The target was a transcriptional regulatory protein, or possibly one domain of it: MDTSLKPAHIDLPASPRPDQRPDPNHADCRGVASVLSRVGDKWSVFVIMMLGDGPKRFNELKRMINGISQRMLTLTLRGLERDGLVTRTIFPTIPPRVDYELTDLGRGLSRPVEALGKWAMEHLAQIEAARTRFDKRGEN

The starting binder was an 85-residue minibinder: SNEFKKITERLKEEVAELIKLFEEEGFIEENLKIAKGIVKEFFEQIDEAEKKGDEKAKENLKDAYIDYADRYEDAYEKAEAEAKQ

Co-folded model of the target and the binder:
Amino acid sequence: MDTSLKPAHIDLPASPRPDQRPDPNHADCRGVASVLSRVGDKWSVFVIMMLGDGPKRFNELKRMINGISQRMLTLTLRGLERDGLVTRTIFPTIPPRVDYELTDLGRGLSRPVEALGKWAMEHLAQIEAARTRFDKRGEN
Amino acid sequence: SNEFKKITERLKEEVAELIKLFEEEGFIEENLKIAKGIVKEFFEQIDEAEKKGDEKAKENLKDAYIDYADRYEDAYEKAEAEAKQ
């Protein structure tokens, strides 16, 4: 008599999560987290801010956003368009012309984005000082 | 469709050849006429893709047109900078 039975693996049920704290793996939290990831992407933030005062051409954005590559700007604009934050308009002119502009949804997002940028500008020196103190502790 | 993919790739090649002409000969009237022809065909093909409901082809053509607009502007700015030196 040959039995290849192995001991049953007993899984204990997971504890319920507190109501006031969202489960990070829940579909609602993942959906919101994907939108919030846009705010955490510096290239997207820069594009949204640069479009705040009206439509821009691709090369205007590239010049205004120091250090962005053509590939990265292209990918960033596509992501913003996919999210409904930016629209593009092509014109049959010479020179050939494409304008990028915030949608109404994008203008809604630009307000909190600009507030975060202003806060960062106002506190950059304080943050840099804290970083220096932290880094010197590691050098000891 | 496969037909729109071939057209998009041909238009990309025509753009590359035009940019080379701008670099070698400048923005003379003959080369600007070629530039106008490329614009016209992009919009005709975007129109055709829309009529056929081929949204992927329409977006690929728009992307290629955006690249055209960018490369045209880069070539023009380079030529202007060189003339001012």

Binder helices 2 and 3 lay against a largely hydrophobic stretch of target strand and loop, from Ile90 to Val98. Nearby, the target presented Phe58, Asn59, Tyr100 and four arginines: Arg57, Arg63, Arg78 and Arg88. All structures and binding effects here, however plausible, were computed rather than measured. Each mutant was compared with its parent, the best design so far.

## Mutant 1: positions 70 and 74

Predicted affinity improved after mutating aspartate 70 to valine and aspartate 74 to glutamate. Both aspartates, on helix 3, had hydrogen-bonded to target Asn59. Val70 gave up its position's hydrogen bonds but stayed against target Phe58, while Glu74 only grazed the surface. Valine may have suited the aromatic neighbour better, though either mutation could have been responsible. Both were carried forward.

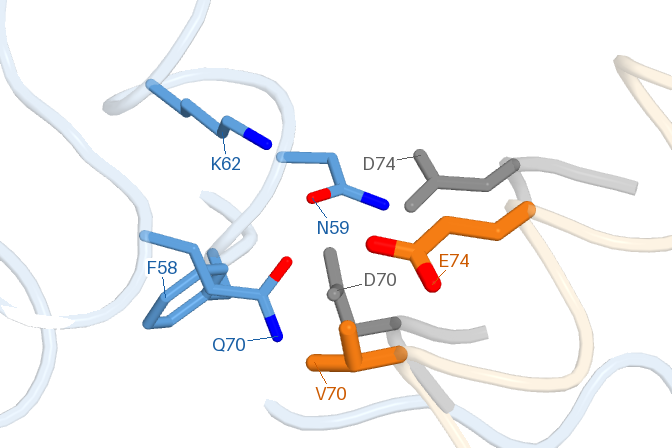
Aspartate 70 to valine and aspartate 74 to glutamate (old side chains gray, new orange), with target Phe58, Asn59, Lys62 and Gln70 in blue. Each close-up shows one of several predicted models, with close polar atoms joined by dashes; the description keeps to bonds found in a majority of the models.

## Mutant 2: positions 30 and 66

Against the parent, the mutant with glutamate 30 to alanine and isoleucine 66 to glutamate was predicted to bind far more strongly. Position 30, on helix 2, had no lasting target contact either way. On helix 3, Ile66 had rested against target Arg88 and Val98. Glu66 formed a salt bridge with that arginine, hydrogen-bonded to target Tyr100 and lay against target Phe58 and Val98. Giving the arginine a polar partner probably helped. This mutant became the parent.

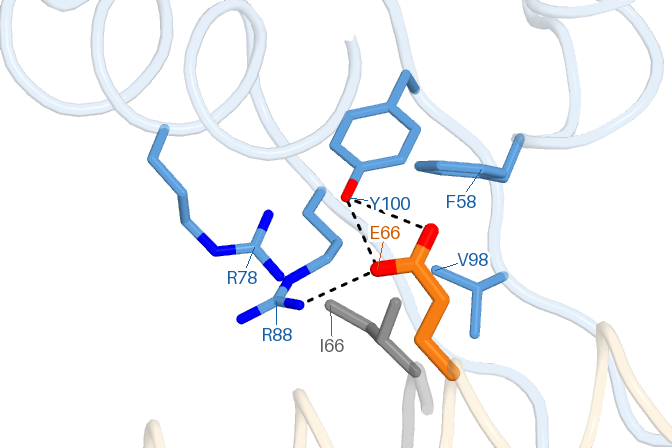
Isoleucine 66 to glutamate, with target Phe58, Arg88, Val98 and Tyr100.

## Mutant 3: positions 65 and 73

With tyrosine 65 changed to threonine and glutamate 73 to glutamine, modelled binding fell sharply. Tyr65 had reached from helix 3 across target Ile90, Phe91, Pro96 and Val98, hydrogen-bonding to the Phe91 backbone. The smaller threonine reached only the proline. Neutral Gln73 also lost salt bridges to target Arg57 and Arg63, so either change could have hurt.

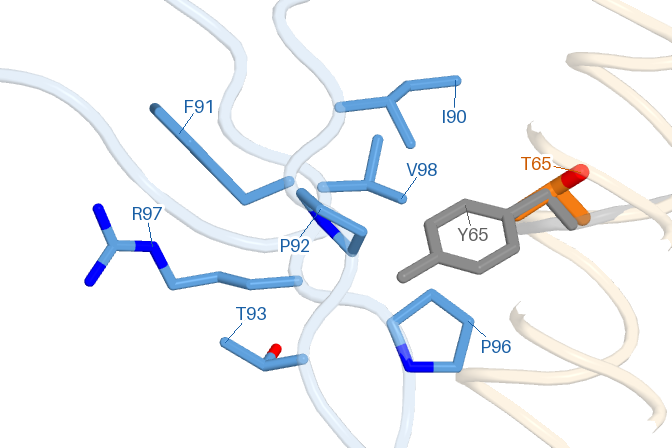
Tyrosine 65 to threonine, with target Ile90, Phe91, Pro96 and Val98.

## Mutant 4: positions 43 and 63

Next came phenylalanine 43 to leucine and aspartate 63 to alanine. Predicted affinity worsened greatly. From helix 2, Phe43 had covered target Ile90, Phe91 and Pro92, of which leucine kept only the last. On helix 3, alanine could not replace the aspartate's salt bridges to target Arg78 and Arg88.

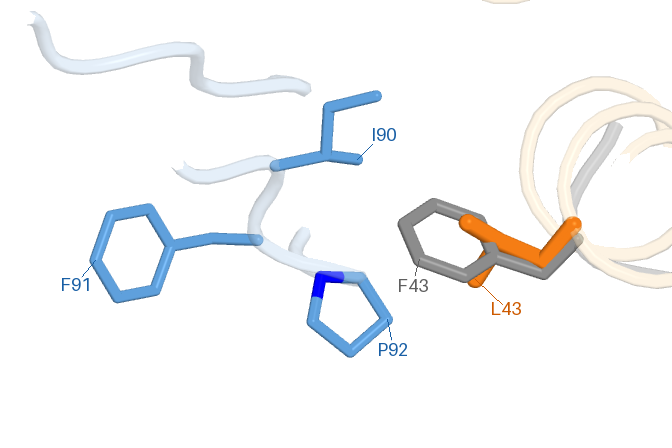
Phenylalanine 43 to leucine, beside target Ile90, Phe91 and Pro92.

## Mutant 5: positions 72 and 73

Computed affinity dropped steeply after tyrosine 72 to asparagine and glutamate 73 to glutamine. Tyr72 had lain against target Pro95 and Pro96, the kind of pairing aromatic rings often favor, and asparagine retained only the second. Gln73 again forfeited both salt bridges.

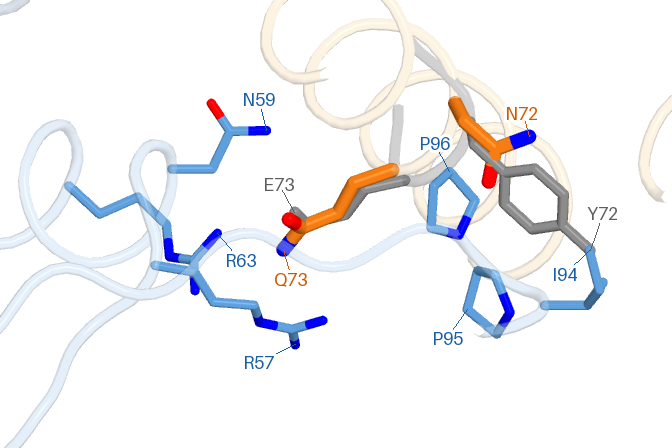
Tyrosine 72 to asparagine and glutamate 73 to glutamine, with target Arg57, Arg63, Pro95 and Pro96.

## Mutant 6: positions 63 and 68

Compared with the parent, aspartate 63 to tryptophan plus tyrosine 68 to isoleucine gave a much weaker predicted binder. Trp63 leaned on target Arg78 and Arg88 without balancing their charge, and binder Glu66 lost its salt bridge too. Ile68 still met target Pro96, which made the missing charge pairs the likelier cause.

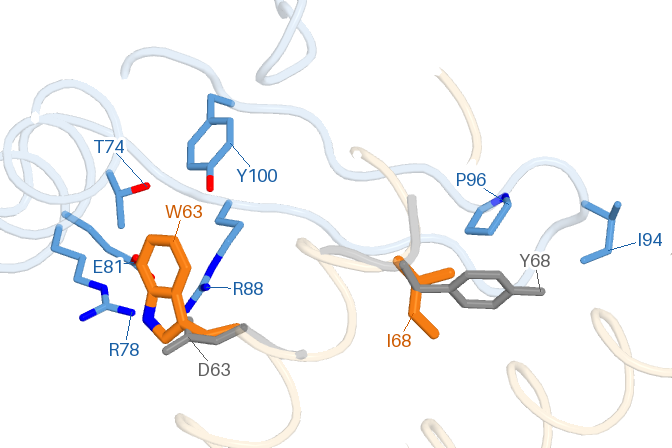
Aspartate 63 to tryptophan and tyrosine 68 to isoleucine, with target Arg78, Arg88 and Pro96.

## Mutant 7: positions 66 and 74

With glutamate 66 changed to serine and glutamate 74 back to aspartate, expected binding was about the same. Serine lost the glutamate's packing and salt bridge but hydrogen-bonded to target Arg88, while Asp74 regained its bond to target Asn59. A neutral partner for the arginine may have sufficed, unless Asp74 offset a loss. The parent was kept.

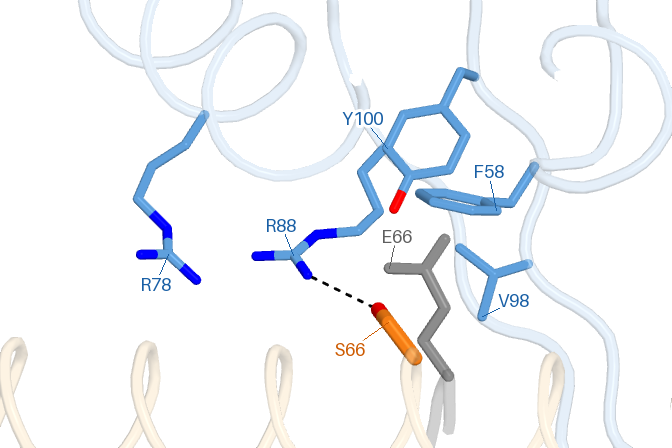
Glutamate 66 to serine, near target Phe58, Arg88 and Tyr100.

## Mutant 8: positions 63 and 65

This mutant combined aspartate 63 to leucine with tyrosine 65 to phenylalanine. Predicted affinity declined. Leu63 hardly reached target Arg78 and Arg88. Phe65 preserved most of the ring's packing but, lacking a hydroxyl, lost the hydrogen bond to target Phe91, along with its packing there.

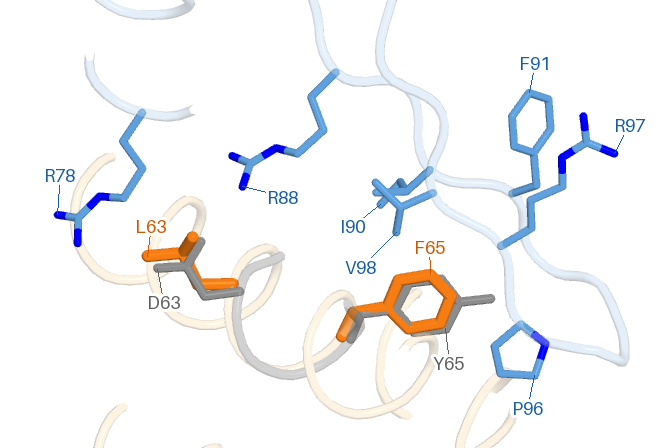
Tyrosine 65 to phenylalanine and aspartate 63 to leucine, with target Arg78, Arg88 and Phe91.

## Mutant 9: positions 39 and 74

Modelled affinity was reduced after valine 39 to serine and glutamate 74 to isoleucine. Val39, on helix 2, had sat against target Pro92, whereas serine merely brushed the adjoining loop. Position 74 stayed marginal. Losing a small hydrophobic contact may have outweighed the new contacts that binder Val70 and Glu73 made with target Asn59.

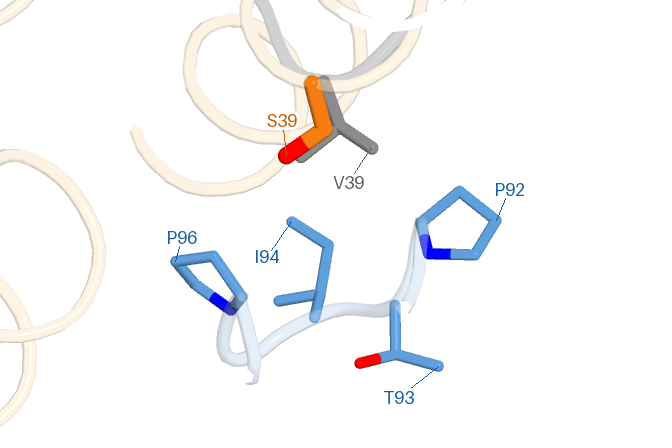
Valine 39 to serine, beside target Pro92, Thr93, Ile94 and Pro96.

## Mutant 10: positions 36 and 66

The mutant with lysine 36 to glutamate and glutamate 66 to threonine was predicted to bind about as well as the parent. Position 36, on helix 2, touched target Ile94 with either charge. Thr66 kept contact with target Val98 and, like serine, hydrogen-bonded to target Arg88, again suggesting that a full charge was optional here. The parent stayed.

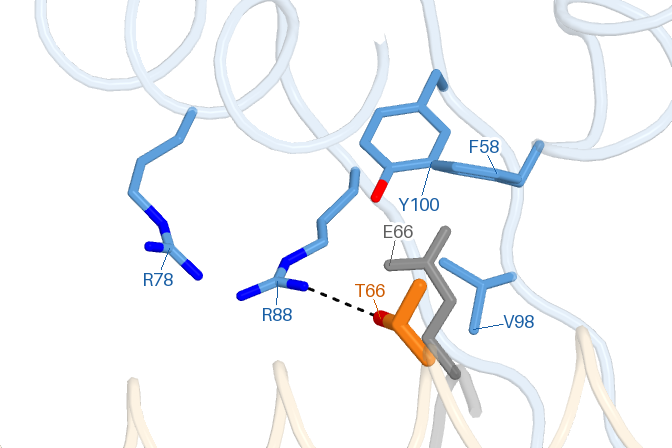
Glutamate 66 to threonine, near target Arg88, Val98 and Tyr100.

## Mutant 11: positions 39 and 69

With valine 39 changed to alanine and alanine 69 to valine, computed binding was greatly reduced. Ala39 no longer held target Pro92. Val69, on helix 3, added target Arg97 and Val98 to its Pro96 contact, but binder Glu73 lost its bridge to target Arg63. The extra bulk may have nudged the helix out of place.

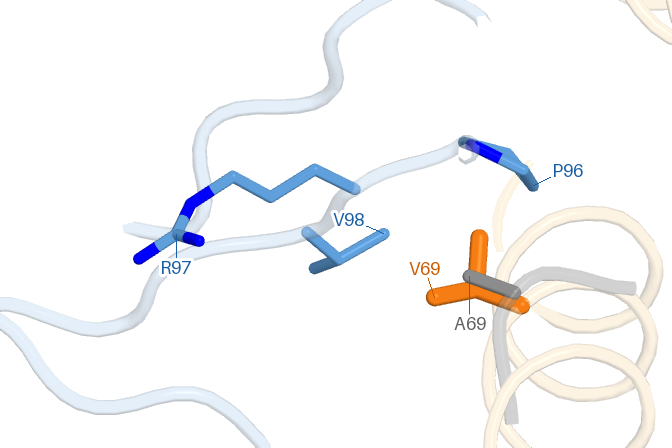
Alanine 69 to valine, with target Pro96, Arg97 and Val98.

## Mutant 12: positions 65 and 69

Here tyrosine 65 went to asparagine and alanine 69 to proline. Predicted affinity was far worse. The binder could not be placed reliably, leaving no contacts to interpret. Removing a large ring while putting proline into helix 3 plausibly damaged both packing and backbone.

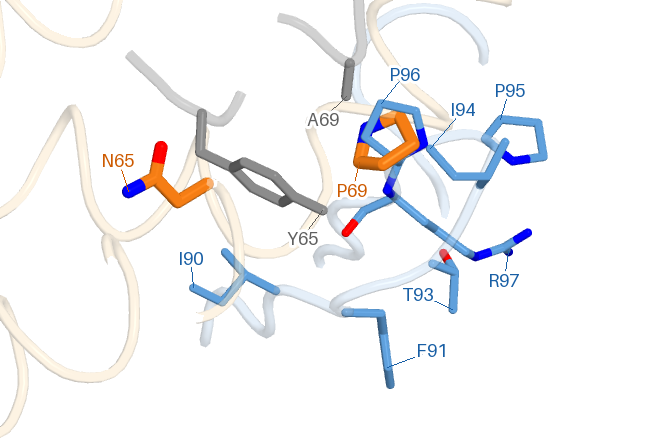
Tyrosine 65 to asparagine and alanine 69 to proline, overlaid on the parent's pose beside target Ile90, Phe91 and Pro96.

## Mutant 13: positions 63 and 65

Expected affinity fell after aspartate 63 to alanine and tyrosine 65 to phenylalanine. Position 63 lost its salt bridges, as did binder Glu66, and Phe65 again lacked the hydrogen bond to target Phe91. The drop was milder than in mutants that removed this ring, hinting that its packing mattered, although the accompanying mutations differed.

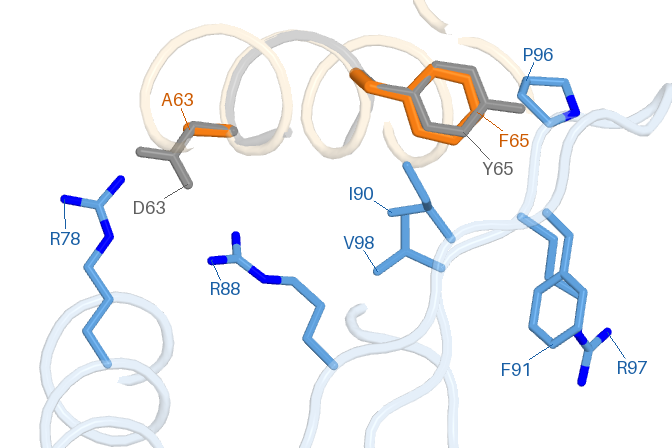
Tyrosine 65 to phenylalanine and aspartate 63 to alanine, with target Arg78, Arg88 and Phe91.

## Mutant 14: positions 43 and 66

Relative to the parent, phenylalanine 43 to leucine with glutamate 66 to glutamine made a weaker predicted binder. Gln66 kept the glutamate's packing but, unlike serine or threonine, made no bond to target Arg88. Leu43 again fell short of target Ile90 and Phe91, so the cost could not be assigned to either alone.

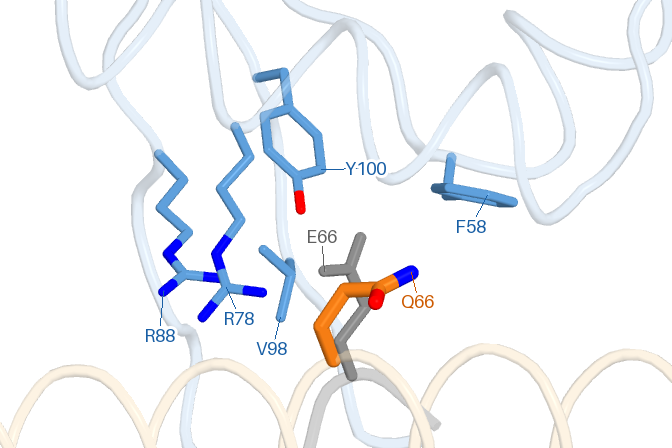
Glutamate 66 to glutamine, with target Phe58, Arg88, Val98 and Tyr100.

## Mutant 15: positions 43 and 66

With phenylalanine 43 changed to leucine and glutamate 66 to lysine, modelled binding was far poorer, and no dependable binding position emerged. This differed from the previous mutant only at position 66, implicating lysine in the larger loss. Its positive charge was presumably repelled by target Arg88.

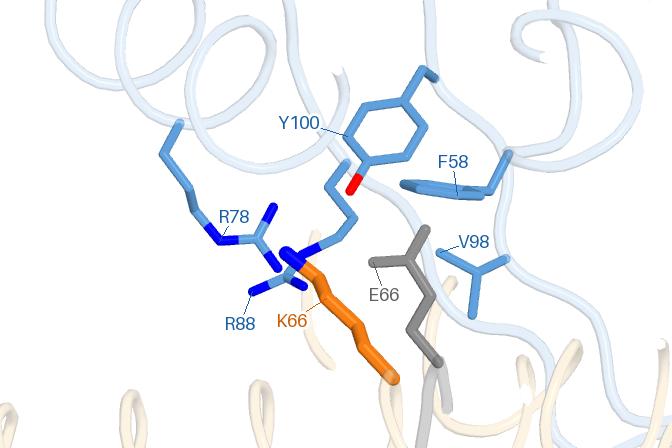
Glutamate 66 to lysine, overlaid on the parent's pose near target Arg78, Arg88 and Tyr100.

## Mutant 16: positions 73 and 74

The mutations were glutamate 73 to arginine and glutamate 74 to aspartate. Predicted affinity worsened sharply. Arg73 lost both salt bridges and put a positive charge beside target Arg57, while Asp74 only skimmed target Asn59. Since aspartate 74 had been tolerated in mutant 7, the charge reversal was the likely cause.

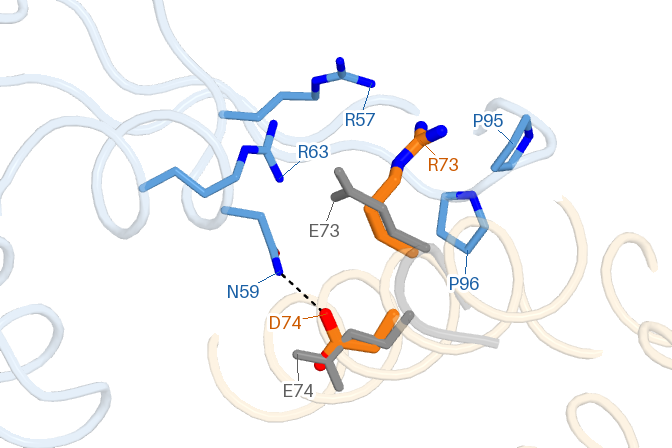
Glutamate 73 to arginine and glutamate 74 to aspartate, with target Arg57, Asn59 and Arg63.

## Mutant 17: positions 65 and 66

Computed affinity plunged after tyrosine 65 to glycine and glutamate 66 to proline. The modelled complex was too uncertain to show contacts. Two well-connected side chains had given way to poor helix formers, which probably also destabilized helix 3.

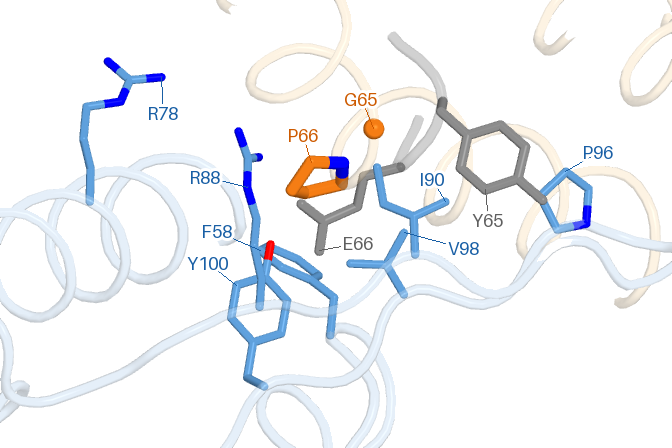
Glutamate 66 to proline and tyrosine 65 to glycine, overlaid on the parent's pose with target Arg88, Ile90, Pro96 and Tyr100.

## What the target wanted

The best design was mutant 2, which carried Ala30, Glu66, Val70 and Glu74 and was predicted to bind far better than the start: SNEFKKITERLKEEVAELIKLFEEEGFIEANLKIAKGIVKEFFEQIDEAEKKGDEKAKENLKDAYEDYAVRYEEAYEKAEAEAKQ

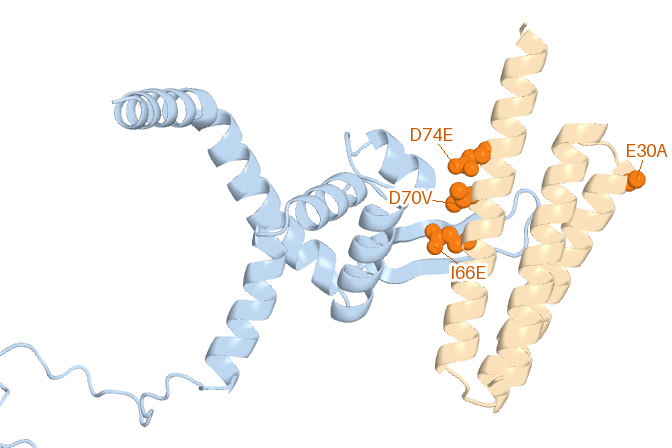
The final complex, with the target pale blue, the binder pale orange and side chains that differ from the start as orange spheres.

The predictions favored hydrophobic cover for the target's Ile90 to Val98 stretch. On the binder, that meant aromatic rings at 43, 65 and 72, valine at 39 and a small residue at 69, with Tyr65 adding a hydrogen bond to the target backbone. They also favored acids at binder positions 63 and 73, each facing two target arginines, and a residue at 66 that bonded to target Arg88, whether glutamate, serine or threonine. Binder Val70 sat comfortably against target Phe58, while binder positions 36 and 74 looked more permissive.

Because mutations came in pairs, most of these preferences remained inferences. The changes to avoid, by these predictions, were shrinking the hydrophobic contacts, removing the acids at 63 and 73, pointing positive charges at the target's arginines, and putting proline or glycine into helix 3.